User: The target is a Smr/MutS family protein from Mesomycoplasma, possibly a single domain of it: MNNNWDRKYTIDLHGQNSDDAIIKLSNALFSFSNNENLDELEIIVGKGTGVLKIFIRDFLEKEGHFFIETEERDSFIVLKNNLKW

The starting design is an antibody Fv, numbered sequentially along each chain: VH: DVQLQESGPSLVKPSQTLSLTCSVTGDPGNSDEISWIRKFPGNRLEYMGYVNYKGKTTYNPSLKSRISITRDTSKNQYYLDLNSVTTEDTATYYCANDDMPYWGQGTLVTVSA VL: DIVLTQSPATLSVTPGNSVSLSCRASQSVDYLLHWYQQKSHESPRLLIKYEFFRLSGIPSRFRGRGRGTRFRLSINSVETEDFGMYFCQQARKAPYTFGGGTKLEIK

Structure prediction before any mutation:
Amino acid sequence: MNNNWDRKYTIDLHGQNSDDAIIKLSNALFSFSNNENLDELEIIVGKGTGVLKIFIRDFLEKEGHFFIETEERDSFIVLKNNLKW
Amino acid sequence: DVQLQESGPSLVKPSQTLSLTCSVTGDPGNSDEISWIRKFPGNRLEYMGYVNYKGKTTYNPSLKSRISITRDTSKNQYYLDLNSVTTEDTATYYCANDDMPYWGQGTLVTVSA
Amino acid sequence: DIVLTQSPATLSVTPGNSVSLSCRASQSVDYLLHWYQQKSHESPRLLIKYEFFRLSGIPSRFRGRGRGTRFRLSINSVETEDFGMYFCQQARKAPYTFGGGTKLEIK
Repeated sequence: MNNNWDRKYTIDLHGQNSDDAIIKLSNALFSFSNNENLDELEIIVGKGTGVLKIFIRDFLEKEGHFFIETEERDSFIVLKNNLKW
Repeated sequence: DVQLQESGPSLVKPSQTLSLTCSVTGDPGNSDEISWIRKFPGNRLEYMGYVNYKGKTTYNPSLKSRISITRDTSKNQYYLDLNSVTTEDTATYYCANDDMPYWGQGTLVTVSA
Repeated sequence: DIVLTQSPATLSVTPGNSVSLSCRASQSVDYLLHWYQQKSHESPRLLIKYEFFRLSGIPSRFRGRGRGTRFRLSINSVETEDFGMYFCQQARKAPYTFGGGTKLEIK
């Protein structure tokens, strides 16, 4: 199916410790990168203590992903590389 | 495929409650939020509010005292209630999925004595 | 509420020419701005998500750019099917408000 309903995937990491979160995130990023039918990955981190948010932000930055932070949804939105033209 | 369709009365009298249903067919995947938006005569769009997959609602402050958005997960239906309507509530009402590009076809509701 | 101001209100163009539509936000919305097209008697159609991200099936002549408070939608070589209303919407903070729209019409 090649419509926009099928092009976004969401994972929910709120309440996870950093070790479990990175495993889930790494798996999601790998699947996202290898699925040509996905354009967008949303990563819900929740408010918590803020430690998970900082950790995920640092991870995404070091891995070179383009992302947008959303305050209202407590999430990161990762978009496919090289779409800024 | 996922499709959205609004239904309800096309004419409502002032001071009554406007009640609309959004019926969703198909499988929307793992994210399921429905928003209500209305378009006034003169092409102005107003975001009314949403309900998310956990049932949490967020309403436009301008409507907060009059609006209610609810859902019935067993029927895959979403409901808009707008209390104490006036002629200024005459508009085309849409439901839409915030995480997806598609809107229902819209239903015109006229508020007239 | 975040106010979005679209200009011009109406834009007349001969098919084949290019245009640029403006949307200004009263406060920063980062990349969280979307563009919609609405033709007569149709529902709004999402063209561009996150200011630059063109949805599948949207012609490449539609391009968004901007960040923060100033955004533009450009349409290169306008085709007759492009005439209609264009709305921006911010998605940073509820209520997710819309701009007043720009009507694109044939010159």

How does it sit on the target?

Expert: All structures and binding outcomes here are computed, not measured. Heavy-chain CDR-H1 and CDR-H3 gather around target Trp5, and heavy-chain Glu33 and Asp99 form salt bridges with target Arg73. Light-chain Tyr31, Tyr50, Phe52 and Phe53 cover a hydrophobic patch that includes target Phe66, Ile68 and Leu79, while CDR-L3 meets target Glu71 and Glu72. This design is the initial baseline.

User: With heavy-chain Tyr53Lys in CDR-H2 and light-chain Leu55Asn in CDR-L2, is binding tightened or loosened?

Expert: Greatly loosened, by the look of the prediction. In the baseline, heavy-chain Tyr53 grazes target Asp12 and light-chain Leu55 rests on target Asn4. The variant cannot be placed reliably, so its contacts offer no explanation.

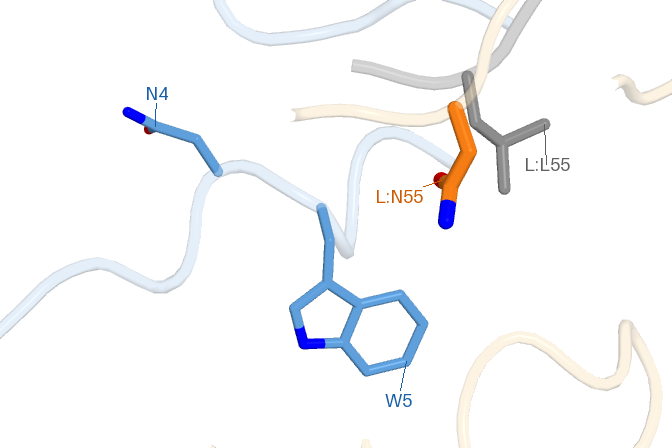
Light-chain Leu55Asn near target Asn4 and Trp5, with the old side chain gray, the new one orange and target residues blue. Throughout, dashed lines are the polar contacts of just the one model drawn; the text follows the consensus of the predictions, so the two can differ.

User: Does heavy-chain Asn30Ser, in CDR-H1, push affinity up or down?

Expert: Neither way, the prediction suggests. Asn30 lies against target Tyr9 and hydrogen-bonds to the Thr10 backbone, whereas the shorter serine only skims them. Heavy-chain Tyr53 gains a hydrogen bond to target Asp12, perhaps compensating. The baseline stays.

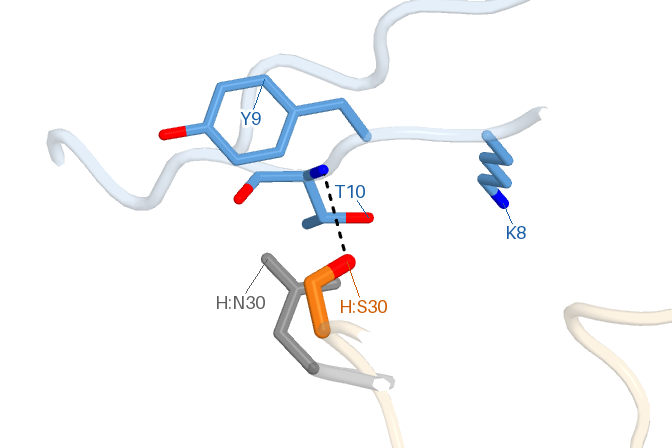
Heavy-chain Asn30Ser with target Lys8, Tyr9 and Thr10.

User: Is light-chain Tyr31Ile/Ala94Tyr, in CDR-L1 and CDR-L3, predicted to strengthen or weaken binding?

Expert: It is predicted to weaken it. Tyr31 covers target Phe66 and Ile68 and hydrogen-bonds to Lys84, while the Ala94 backbone bonds to target Glu72. No dependable pose emerges for the variant, leaving both the cause and the responsible replacement unclear.

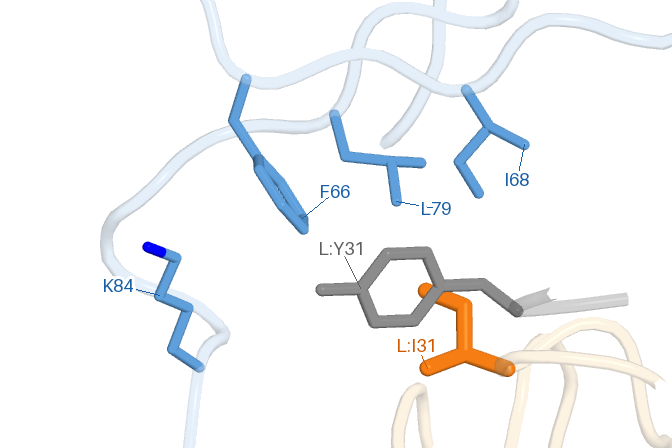
Light-chain Tyr31Ile with target Phe66, Ile68, Leu79 and Lys84.

User: My colleague thinks heavy-chain Asp99Asn, in CDR-H3, binds more poorly than the baseline. Is that so?

Expert: No, predicted binding is comparable, and the baseline stands. Asp99 pairs with target Lys8 and Arg73 but also sits near the like-charged Glu42. Neutral asparagine touches target Trp5 and Lys8, shedding attraction and repulsion together, which may roughly cancel.

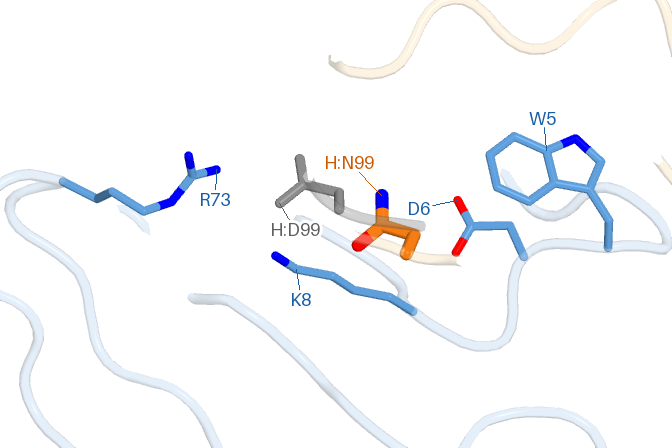
Heavy-chain Asp99Asn with target Trp5, Asp6, Lys8 and Arg73.

User: Does heavy-chain Glu33Tyr, in CDR-H1, improve complementarity at the interface?

Expert: No, modelled binding is essentially unchanged. The salt bridge to target Arg73 gives way to a ring lying against that arginine. Heavy-chain Ser31 also reaches target Thr10, and heavy-chain Tyr53 engages target Asp12 and Ile44. The charge pair seems replaceable, but the baseline keeps Glu33.

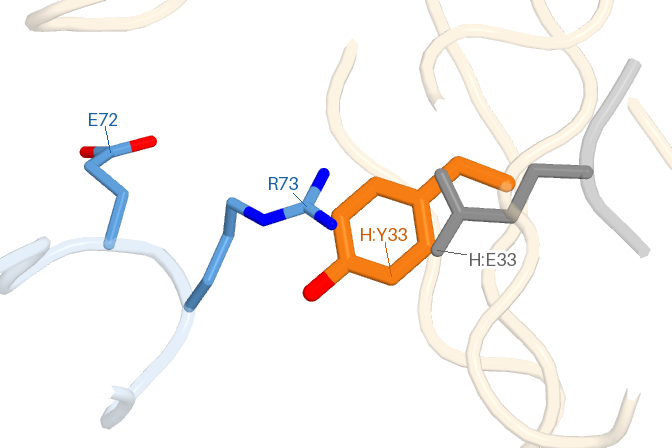
Heavy-chain Glu33Tyr with target Glu72 and Arg73.

User: With light-chain Tyr50Arg/Phe53Pro, both in CDR-L2, is binding tighter or looser?

Expert: Much looser, as predicted. Tyr50 hydrogen-bonds to target Glu40 and covers Ile68, Ile77 and Leu79, while Phe53 contacts target Asp39, Leu79 and Leu83. The variant has no trustworthy pose. Plausibly a charge and a backbone-restricting proline are poor substitutes for rings on this largely nonpolar surface, though their effects cannot be separated.

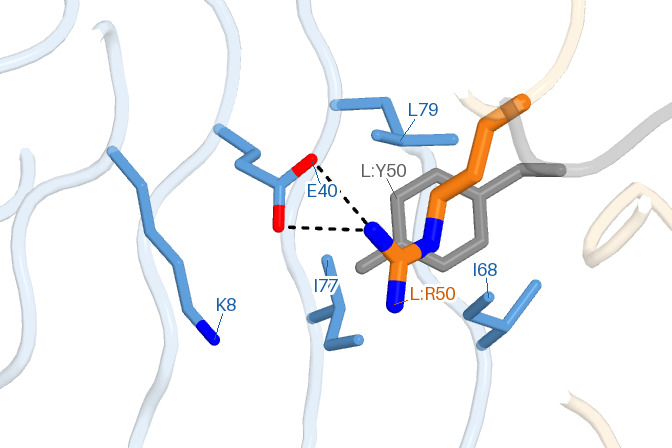
Light-chain Tyr50Arg with target Lys8, Glu40, Ile68, Ile77 and Leu79.

User: Do heavy-chain Pro101Tyr in CDR-H3 and light-chain Ala91Ser in CDR-L3 move affinity up or down?

Expert: Up, in the prediction, and both enter the baseline. Heavy-chain Pro101 touches only target Asn4, whereas tyrosine lies against Asn4 and Trp5 and hydrogen-bonds to the backbone of Asn2 and Asn4. Light-chain Ser91 brushes target Glu72, where alanine has no steady contact. Heavy-chain Asp98 also pairs with target Arg73, and heavy-chain Tyr53 bonds to target Asp12. The new ring and hydroxyl look useful, but neither replacement is tested alone.

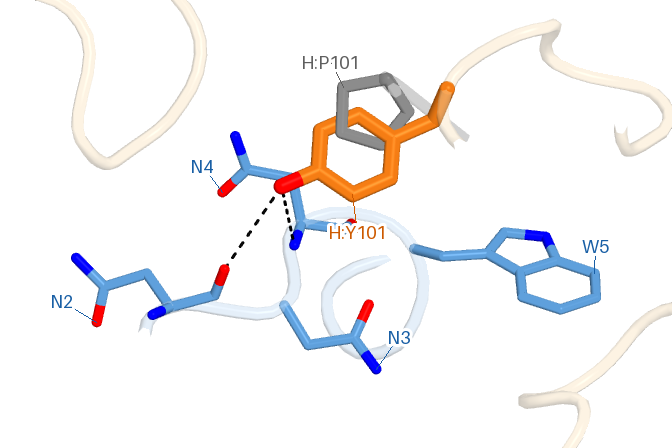
Heavy-chain Pro101Tyr with target Asn2, Asn3, Asn4 and Trp5.

User: Are heavy-chain Pro28Gly in CDR-H1 and light-chain Tyr96Arg in CDR-L3 expected to strengthen or weaken binding?

Expert: Neither; predicted binding stays about level, so they are not kept. Glycine loses the proline's contact with target Trp5. Light-chain Arg96 still touches target Glu72 and adds a salt bridge, but approaches the positive Arg73, and light-chain Ala94 loses its bond to Glu72. Gains elsewhere, including heavy-chain Lys54 pairing with target Asp12, may offset the losses.

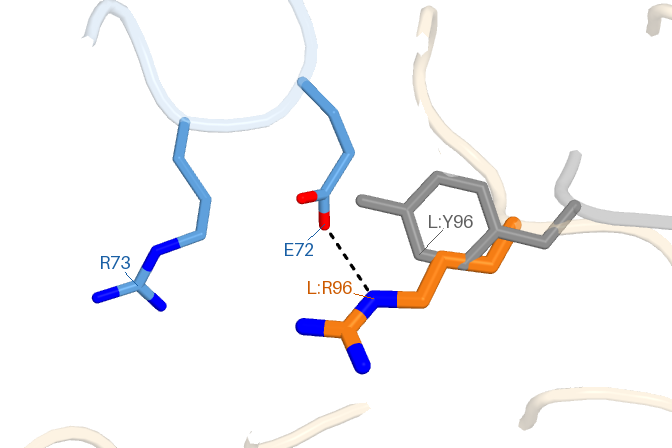
Light-chain Tyr96Arg with target Glu72 and Arg73.

User: My colleague expects heavy-chain Asn97Tyr, in CDR-H3, to bind more poorly than the baseline. Do you agree?

Expert: No, it is predicted to bind more strongly and becomes the baseline. Asn97 touches target Trp5, while tyrosine lies against target Asp6 and hydrogen-bonds to it. The pose shifts: the backbones of heavy-chain Gly29 and Ser31 also bond to Asp6, and heavy-chain Asp27 takes over from Pro28 at Trp5. Heavy-chain Asp98 loses its salt bridge to target Arg73. This lone replacement earns the credit, probably by reseating the binder around Asp6.

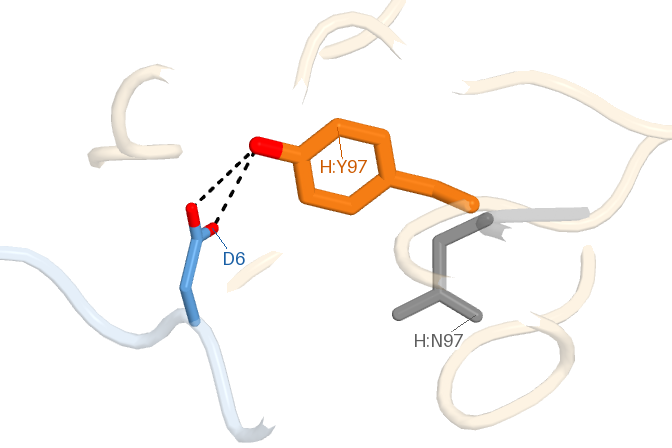
Heavy-chain Asn97Tyr with target Asp6, the old binder overlaid on the new pose.

User: Does heavy-chain Ser31Arg/Asp99Tyr, in CDR-H1 and CDR-H3, make for a more complementary interface?

Expert: No, computed binding worsens sharply. The pose moves, and Arg31 pairs with target Asp12 instead of bonding to Asp6. Tyr99 rests on target Arg73, giving up the aspartate's salt bridge to Lys8. Heavy-chain Gly29 also lets go of target Asp6, so the new contacts apparently fail to repay the disruption there.

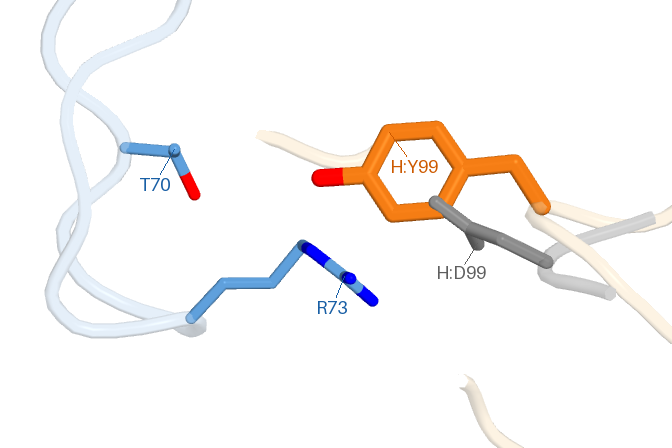
Heavy-chain Asp99Tyr with target Thr70 and Arg73, the old binder overlaid on the new pose.

User: With heavy-chain Pro28Leu/Gly29Asp, in CDR-H1, does binding tighten or loosen?

Expert: It loosens, going by the model. Leu28, like the proline, only grazes the target. Gly29 has a backbone hydrogen bond to target Asp6, whereas Asp29 merely brushes target Asn2. The loop may need glycine's flexibility, or may resist an added acid near Asp6, but the leucine could also contribute.

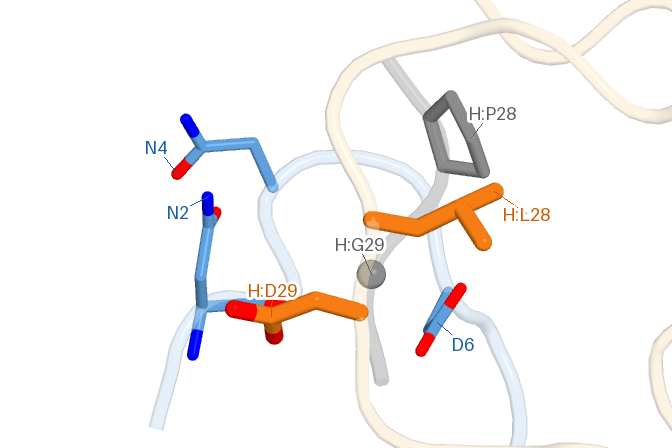
Heavy-chain Pro28Leu/Gly29Asp with target Asn2, Asn4 and Asp6.

User: Would heavy-chain Tyr101Phe/Tyr102Met, in CDR-H3, send affinity up or down?

Expert: Down, according to the prediction. Tyr101 now contacts target Arg7, Asp39 and Glu40, hydrogen-bonding to Glu40; phenylalanine, lacking the hydroxyl, retains only Arg7. Tyr102 lies against target Trp5 and Arg7 and bonds to the Trp5 backbone, while methionine scarcely reaches Trp5. Heavy-chain Gly29, Ser31 and Tyr97 also lose their bonds to target Asp6. This polar surface seems to favor rings that can hydrogen-bond.

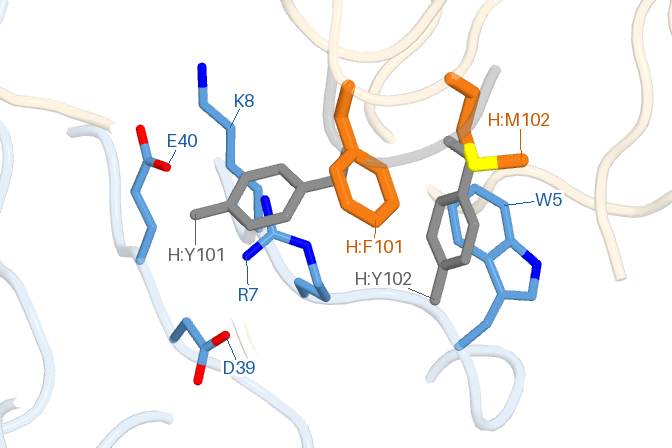
Heavy-chain Tyr101Phe/Tyr102Met with target Trp5, Arg7, Lys8, Asp39 and Glu40.

User: Are heavy-chain Asp98Arg in CDR-H3 and light-chain Tyr31Met in CDR-L1 predicted to strengthen or weaken binding?

Expert: They are predicted to strengthen it, and both join the baseline. Heavy-chain Asp98 bonds to the backbone of target Arg7 and Lys8 but crowds the negative Asp6. Arginine turns that repulsion into a salt bridge and lies along target Trp5 and Lys8, although heavy-chain Gly29 releases Asp6. Light-chain Met31 preserves the tyrosine's packing against target Phe66 and Ile68. The charge reversal is the likelier cause, though it is not isolated.

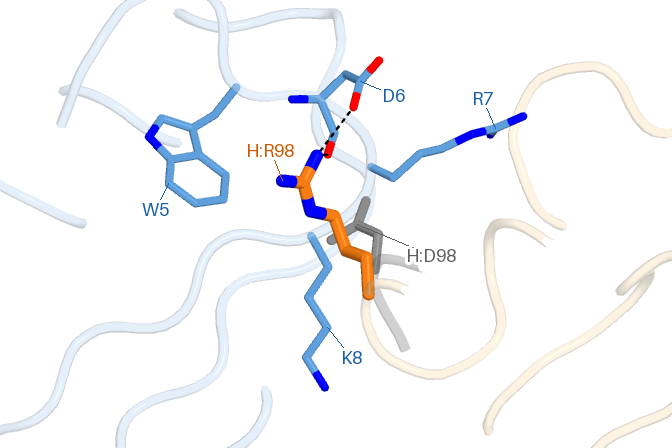
Heavy-chain Asp98Arg with target Trp5, Asp6, Arg7 and Lys8.

User: My colleague suspects that heavy-chain Thr58Tyr in CDR-H2, with light-chain Tyr96Arg, binds more poorly than the baseline. Is that true?

Expert: Yes, predicted binding is far poorer. Neither residue at heavy-chain position 58 makes steady contact. Light-chain Arg96 again pairs with target Glu72 beside the repelling Arg73. Heavy-chain Tyr53 loses its packing against target Asp12 and Ile44, and heavy-chain Tyr101 leaves target Asp39. Since Arg96 is tolerated in an earlier pairing, its local contacts do not explain so large a drop.

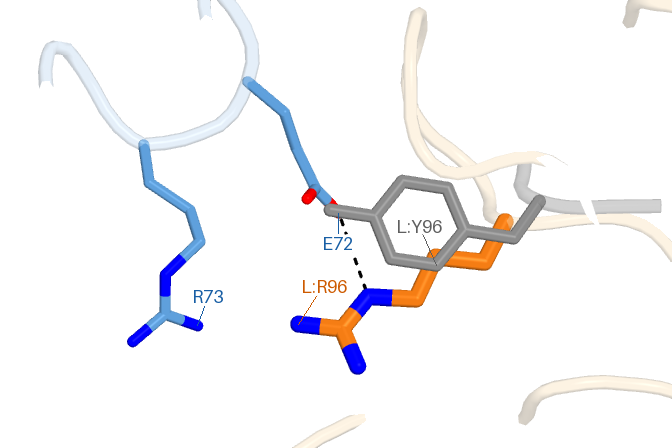
Light-chain Tyr96Arg with target Glu72 and Arg73.

User: Does heavy-chain Asn52Asp/Tyr97Asn, in CDR-H2 and CDR-H3, improve the fit?

Expert: No, modelled binding falls steeply. Position 52 has no steady contact either way, and by now neither does Tyr97. Asn97 regains target Trp5, but heavy-chain Asn30 and Arg98 lose it, and Arg98 comes near the like-charged target Arg73. Tyr97 may support the loop indirectly, though the added acid could share the blame.

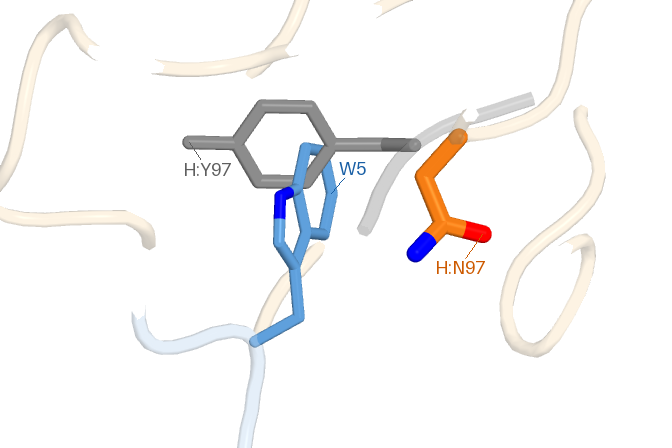
Heavy-chain Tyr97Asn with target Trp5.

User: With heavy-chain Arg98Leu and light-chain Tyr96Arg, is binding tightened or loosened?

Expert: Loosened, on the computed evidence. Heavy-chain Leu98 touches target Arg7 and Lys8 but gives up the Trp5 contact and cannot form a salt bridge with Asp6. Light-chain Arg96 again sits between attraction to target Glu72 and repulsion from Arg73, and heavy-chain Tyr53 leaves target Asp12 and Ile44. This fits a preference for positive charge near Asp6 without proving it.

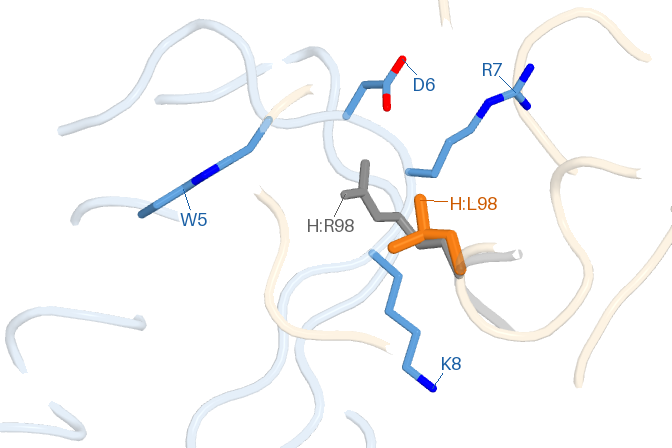
Heavy-chain Arg98Leu with target Trp5, Asp6, Arg7 and Lys8.

User: Do heavy-chain Asp99Ser and light-chain Tyr96Arg push affinity up or down?

Expert: Far down, the prediction says. Serine trades the salt bridge with target Lys8 for a hydrogen bond, while light-chain Arg96 meets target Glu72 and Arg73 as before. Heavy-chain Arg98 loses target Trp5, light-chain Phe52 loses target Leu79, and light-chain Ala94 loses its bond to target Glu72. Neutral asparagine is tolerated at heavy-chain position 99 in the starting design, so these wider losses may matter more than the missing charge.

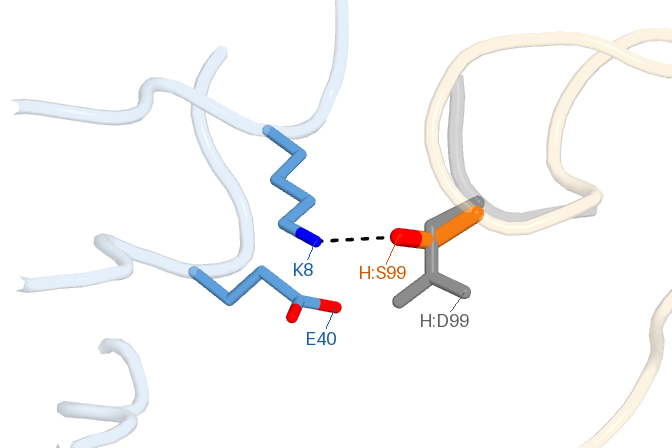
Heavy-chain Asp99Ser with target Lys8 and Glu40.

User: Which design is best overall?

Expert: The one carrying heavy-chain Asn97Tyr/Asp98Arg/Pro101Tyr and light-chain Tyr31Met/Ala91Ser. It is predicted to bind far better than the start, with a confidently modelled interface. Its sequence is: VH: DVQLQESGPSLVKPSQTLSLTCSVTGDPGNSDEISWIRKFPGNRLEYMGYVNYKGKTTYNPSLKSRISITRDTSKNQYYLDLNSVTTEDTATYYCAYRDMYYWGQGTLVTVSA VL: DIVLTQSPATLSVTPGNSVSLSCRASQSVDMLLHWYQQKSHESPRLLIKYEFFRLSGIPSRFRGRGRGTRFRLSINSVETEDFGMYFCQQSRKAPYTFGGGTKLEIK

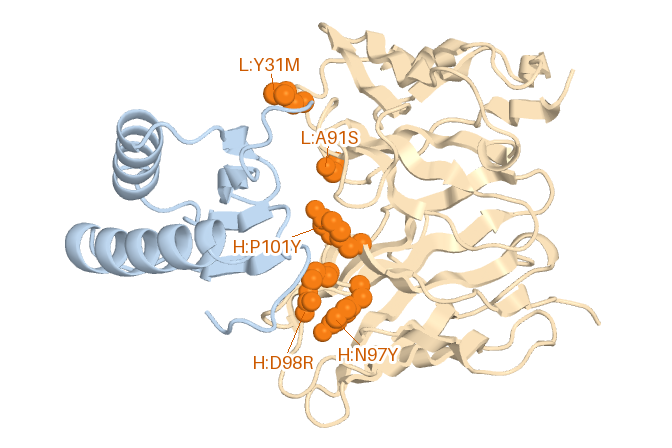
The final complex, target pale blue and binder pale orange, with side chains that differ from the start as orange spheres.

User: What does this target want from a binder?

Expert: Along target Trp5 to Lys8 and the nearby Glu40, the predictions favor long or aromatic side chains with polar tips: heavy-chain Arg98 paired with target Asp6, and heavy-chain Tyr101 and Tyr102 bonded to target Glu40 and Asp6. Heavy-chain Tyr97 appears to help by positioning them. Over target Phe66, Ile68, Ile77 and Leu79, they favor nonpolar bulk from light-chain Met31, Tyr50, Phe52 and Phe53. At the edges, heavy-chain Tyr53 meets target Asp12 and Ile44, and light-chain Arg92 pairs with target Glu71. Heavy-chain positions 30, 33 and 99 each tolerate a replacement in the starting design.

Mostly on the evidence of paired replacements, the predictions discourage acids near target Asp6, removing the CDR-H3 tyrosines, and putting charge or proline on the hydrophobic patch. No variant with light-chain Arg96 improves predicted binding, which suggests avoiding a salt bridge that also brings a like charge close.